# Nanobody substitutions against a Paenibacillus Cof-subfamily hydrolase

Target sequence: MKYKLIALDVDGTLLNDDHSLSPENKKTVAEVTRQGARVVLCTGRNPKNAIPIMQEMGLTGYVLADNGAVTVRVEDQEVIHQYPMDGRGLDPYIEYCRHRDIHFDVNTAFELYVDNVAHLTKEAHFMYEHLQLVPASLPAWGEFREPIVKFTVFSSAEMMDEAEREWSTWIQSFNIQRSGEFFIDLMHPEASKGNALKQLAKQLGIRQQDVLSIGNYYNDISMLSFAGLGIAMDNSPVEVKAAADAITGTNNENGVSEALIKYCLS

Starting nanobody (VHH): QWQLVESGGGLVQAGGSLRLSCTASGFSISNLPLGWYRQTAGNEREWVAFILSGLSTIYADSVKGRFTISRDNAKNTVYLQMNSLKPEDTAVYYCAAIDYYRGGPTHWGQGTPVTVSS

The target is a Paenibacillus Cof-type hydrolase from subfamily IIB of the haloacid dehalogenase superfamily. The site includes a helical stretch, K122 to L131, that mixes hydrophobic and charged side chains, and a largely polar loop region carrying D11, D17, D18 and H19. In the starting design, the binder's CDR2 lies along the helical stretch, while CDR1 and CDR3 reach both regions.

Residues are numbered sequentially along each chain, without an antibody numbering scheme. All structures are models, and all binding outcomes are predictions drawn from them rather than measurements.

## Round 1: L32->I

With L32->I on the binder, predicted affinity decreases relative to the starting design. Either side chain at this CDR1 position rests against target D18. Elsewhere, contacts shift along the helix, and binder G103 loses its backbone hydrogen bond to target E181. Branching closer to the backbone may nudge the loops, but the local contact does not explain the result.

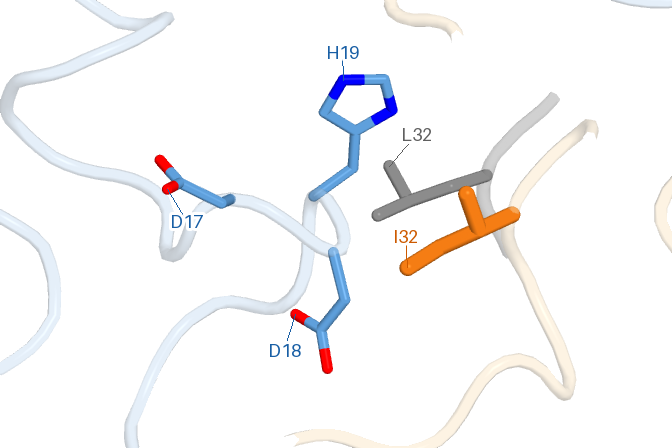
L32->I beside target D17, D18 and H19, with the old side chain gray, the new one orange and target residues blue. In every panel, a dashed line is a polar contact in that particular model; the text goes by what most predictions agree on, which may be fewer bonds.

## Round 2: I58->A

I58->A appears detrimental to predicted binding. In CDR2, isoleucine lies across target K122, E123 and F126, whereas alanine only grazes F126. The short side chain probably leaves too much of this surface uncovered, even though binder W47 now meets K122.

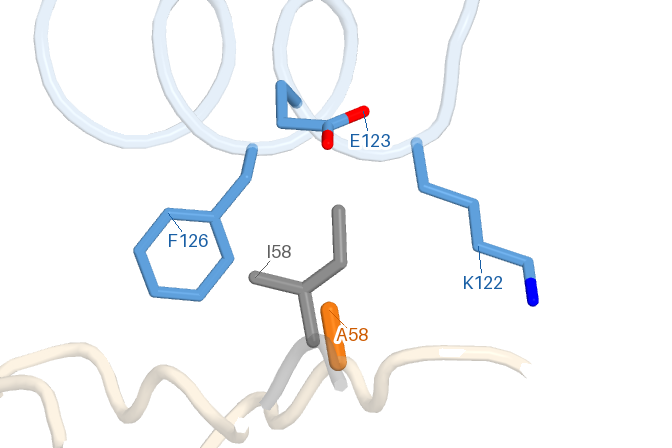
I58->A beside target K122, E123 and F126.

## Round 3: I58->E

Computed affinity following I58->E turns out lower. Glutamate keeps the contact with target F126 but loses K122 and E123, forming no salt bridge with the lysine. Together with the alanine result, this suggests that the position needs hydrophobic bulk.

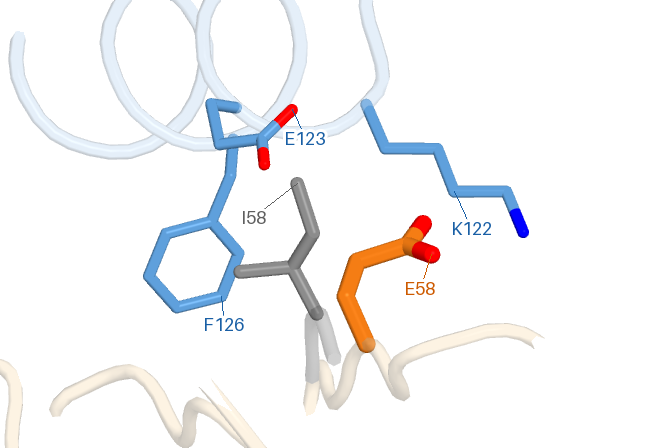
I58->E beside target K122, E123 and F126.

## Round 4: P33->A

With P33->A on the binder, predicted affinity increases relative to the starting design, and this variant becomes the current lead. The CDR1 proline sits against target H130, which alanine hardly reaches. In CDR3, binder Y100 gains a backbone hydrogen bond to H130, and binder Y101 gains a bond to the backbone of target L131, although a few other contacts lapse. The benefit may be indirect, with the loops settling differently once the rigid ring is gone.

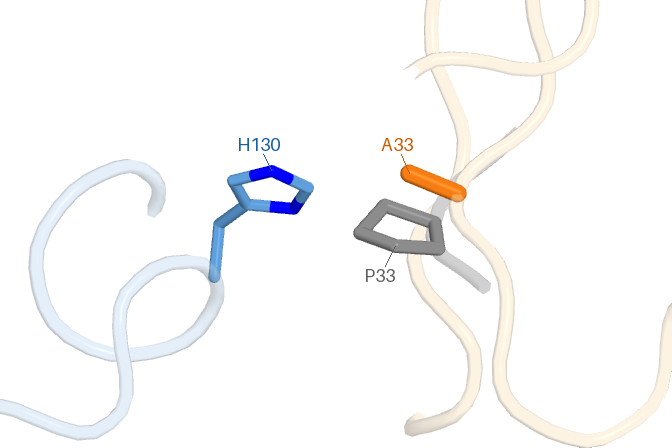
P33->A beside target H130.

## Round 5: G54->Y

G54->Y appears detrimental to modeled binding. The CDR2 glycine lies at the edge of contact with target E129, and tyrosine finds no lasting partner. New contacts form elsewhere along the helix, while binder R102 loses target G12. The contacts give no clear cause, though the loop may need glycine's backbone freedom.

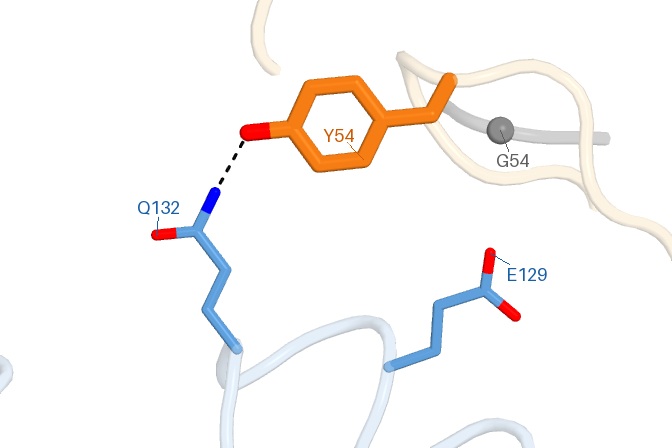
G54->Y with target E129 and Q132.

## Round 6: R102->A

Predicted affinity following R102->A turns out far lower. The CDR3 arginine lies against target D11 and G12 and forms a salt bridge with D17, and alanine keeps none of this. A long, positively charged side chain seems well matched to this acidic loop.

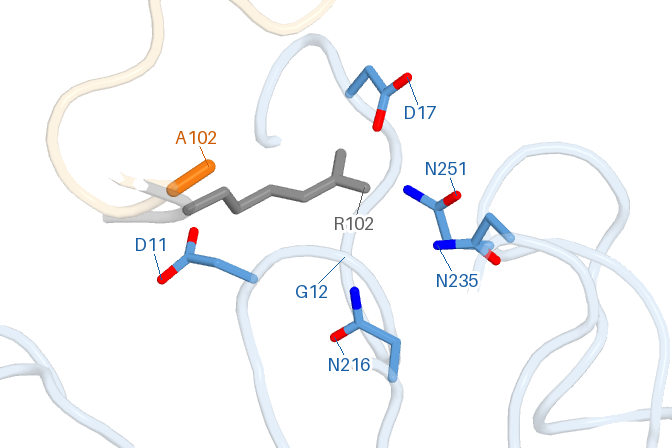
R102->A with target D11, G12, D17, N216, N235 and N251.

## Round 7: S56->K

With S56->K on the binder, expected affinity falls sharply relative to the current lead. The CDR2 serine hydrogen-bonds to target E129. Lysine could in principle pair with that glutamate, but the nanobody instead docks differently, with K56 against target S225. The longer side chain may not fit where the small hydroxyl does.

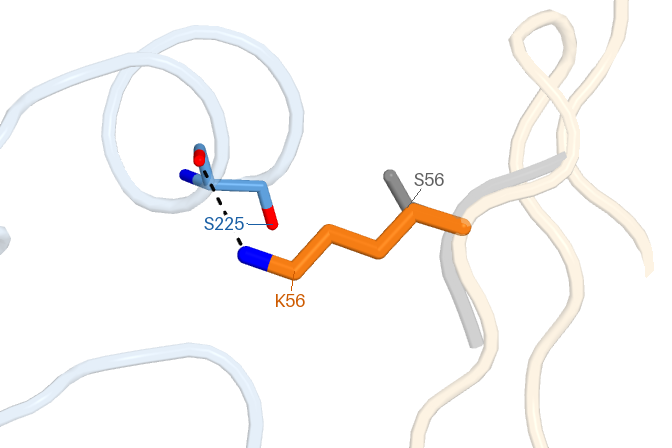
S56->K beside target S225, with the previous binder overlaid on the new pose.

## Round 8: Y101->A

Y101->A appears strongly detrimental to predicted binding. In the current lead, this CDR3 tyrosine contacts target D11, R45 and L131, and hydrogen-bonds to N49 and the L131 backbone. Alanine retains only glancing contacts. Losing both the broad ring and its polar anchoring is the likely cause.

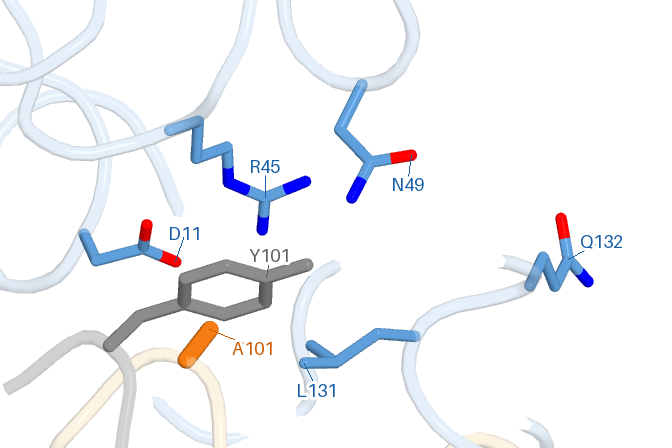
Y101->A with target D11, R45, N49, L131 and Q132.

## Round 9: L52->N

Computed affinity following L52->N turns out higher, and the substitution joins A33 in the current lead. The CDR2 leucine rests against target F126, E129 and H130. Asparagine still meets F126 and H130, and adds hydrogen bonds to E129 and the F126 backbone. A similarly sized amide probably helps by satisfying polar groups that leucine can only cover.

Elsewhere, binder F27 and S28 pick up target D18, while the CDR3 hydrogen bonds gained in round 4 disappear.

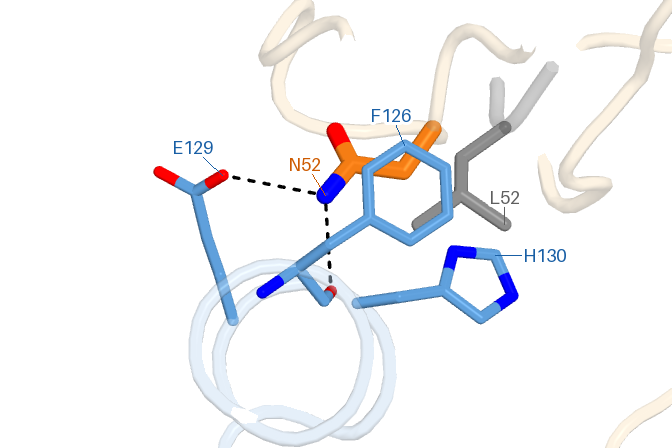
L52->N beside target F126, E129 and H130.

## Round 10: T57->V

With T57->V on the binder, predicted affinity roughly matches that of the current lead, which keeps T57. Both side chains only brush target F126 from CDR2. Exchanging a hydroxyl for a methyl group seems to matter little at such a marginal contact.

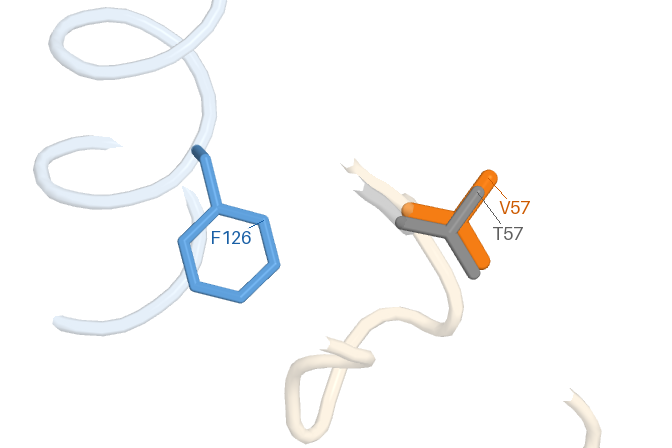
T57->V near target F126.

## Round 11: Y100->L

Y100->L appears beneficial to modeled binding and is carried forward. The CDR3 tyrosine touches target F126, M127, H130, L131 and F183. Leucine keeps only M127 and H130, and binder A33 also loses contact with the helix. These losses do not explain the gain, though a smaller hydrophobic side chain may fit with less strain.

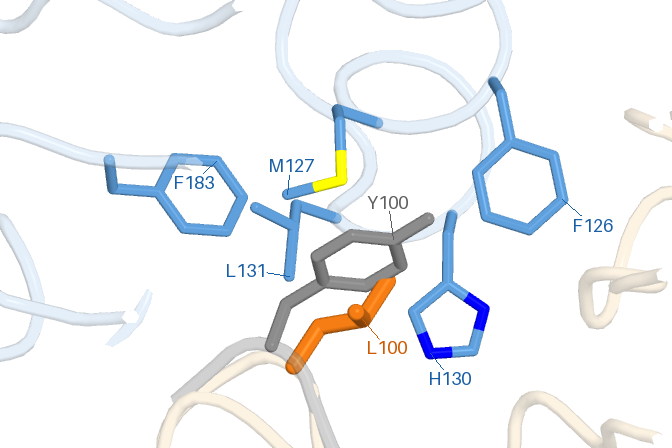
Y100->L with target F126, M127, H130, L131 and F183.

## Round 12: S28->K

Predicted affinity following S28->K turns out about unchanged, so S28 stays. This CDR1 position hydrogen-bonds to target D18 through its backbone in both designs, which probably explains why the side chain makes little difference.

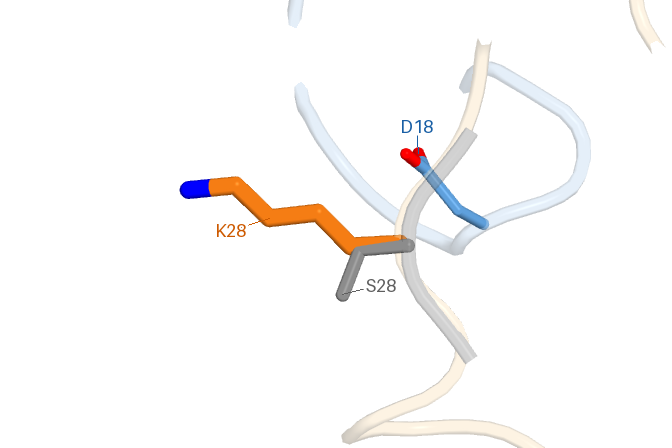
S28->K beside target D18.

## Round 13: N52->I

With N52->I on the binder, computed affinity drops far below that of the current lead. Isoleucine touches target F126, E129 and H130, as leucine does, but cannot make asparagine's hydrogen bonds. Binder S53 also loses its backbone hydrogen bond to H130, and binder F27 and S28 let go of target D18. Both hydrophobic residues trail asparagine, supporting the inference that polar bonding matters here.

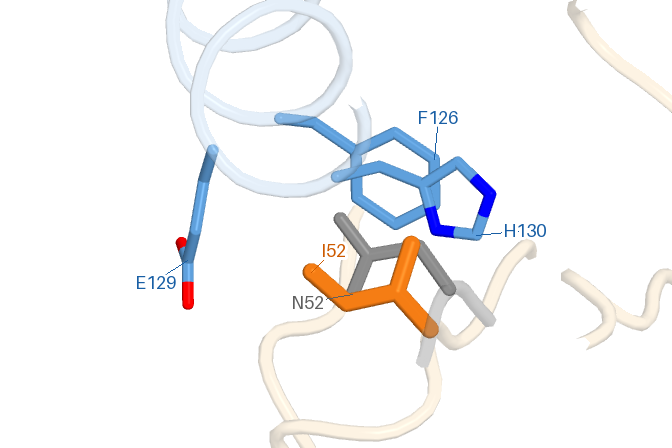
N52->I beside target F126, E129 and H130.

## Round 14: R102->D

R102->D appears severely detrimental to predicted binding. The salt bridge to target D17 disappears, and aspartate only skims target D11 and S179. Binder D99 also loses its hold on target H19. Repulsion from the acidic loop may contribute, but the alanine result suggests that losing arginine is costly in itself.

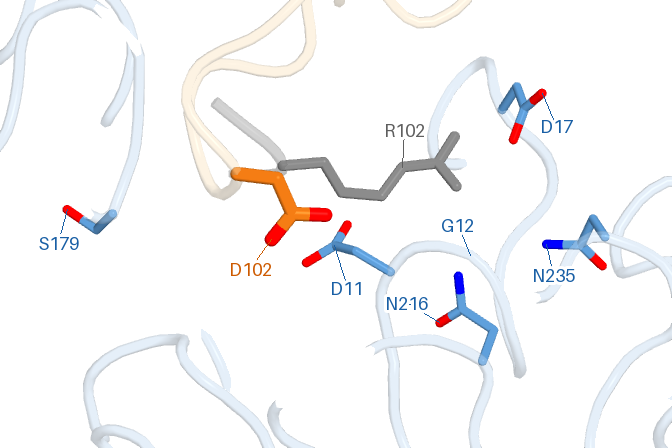
R102->D with target D11, G12, D17, S179, N216 and N235.

## The resulting design

The best design overall is P33->A/L52->N/Y100->L. It is predicted to bind far better than the starting nanobody, and its interface is modeled with confidence.

Final sequence: QWQLVESGGGLVQAGGSLRLSCTASGFSISNLALGWYRQTAGNEREWVAFINSGLSTIYADSVKGRFTISRDNAKNTVYLQMNSLKPEDTAVYYCAAIDLYRGGPTHWGQGTPVTVSS

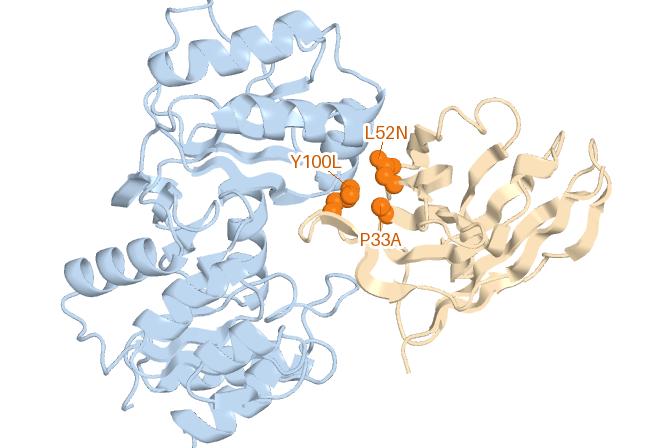
The whole final complex, with the target pale blue, the binder pale orange and the substituted side chains as orange spheres.

## What the predictions favor

In CDR3, the predictions favor arginine at binder position 102, paired with target D17, and tyrosine at 101, spanning target D11, R45, N49 and L131. At 100, facing target M127 and H130, leucine is preferred to the larger tyrosine.

Along the target helix, they favor a compact hydrogen-bonding amide at binder position 52, a small hydroxyl at 56 for target E129, and hydrophobic bulk at 58. In CDR1, alanine is preferred to proline at 33.

The models argue most strongly against removing binder R102 or Y101, or placing isoleucine at 52 or lysine at 56. They also disfavor isoleucine at 32, tyrosine at 54, and alanine or glutamate at 58. Positions 28 and 57 each tolerate the one substitution tried, without a predicted gain.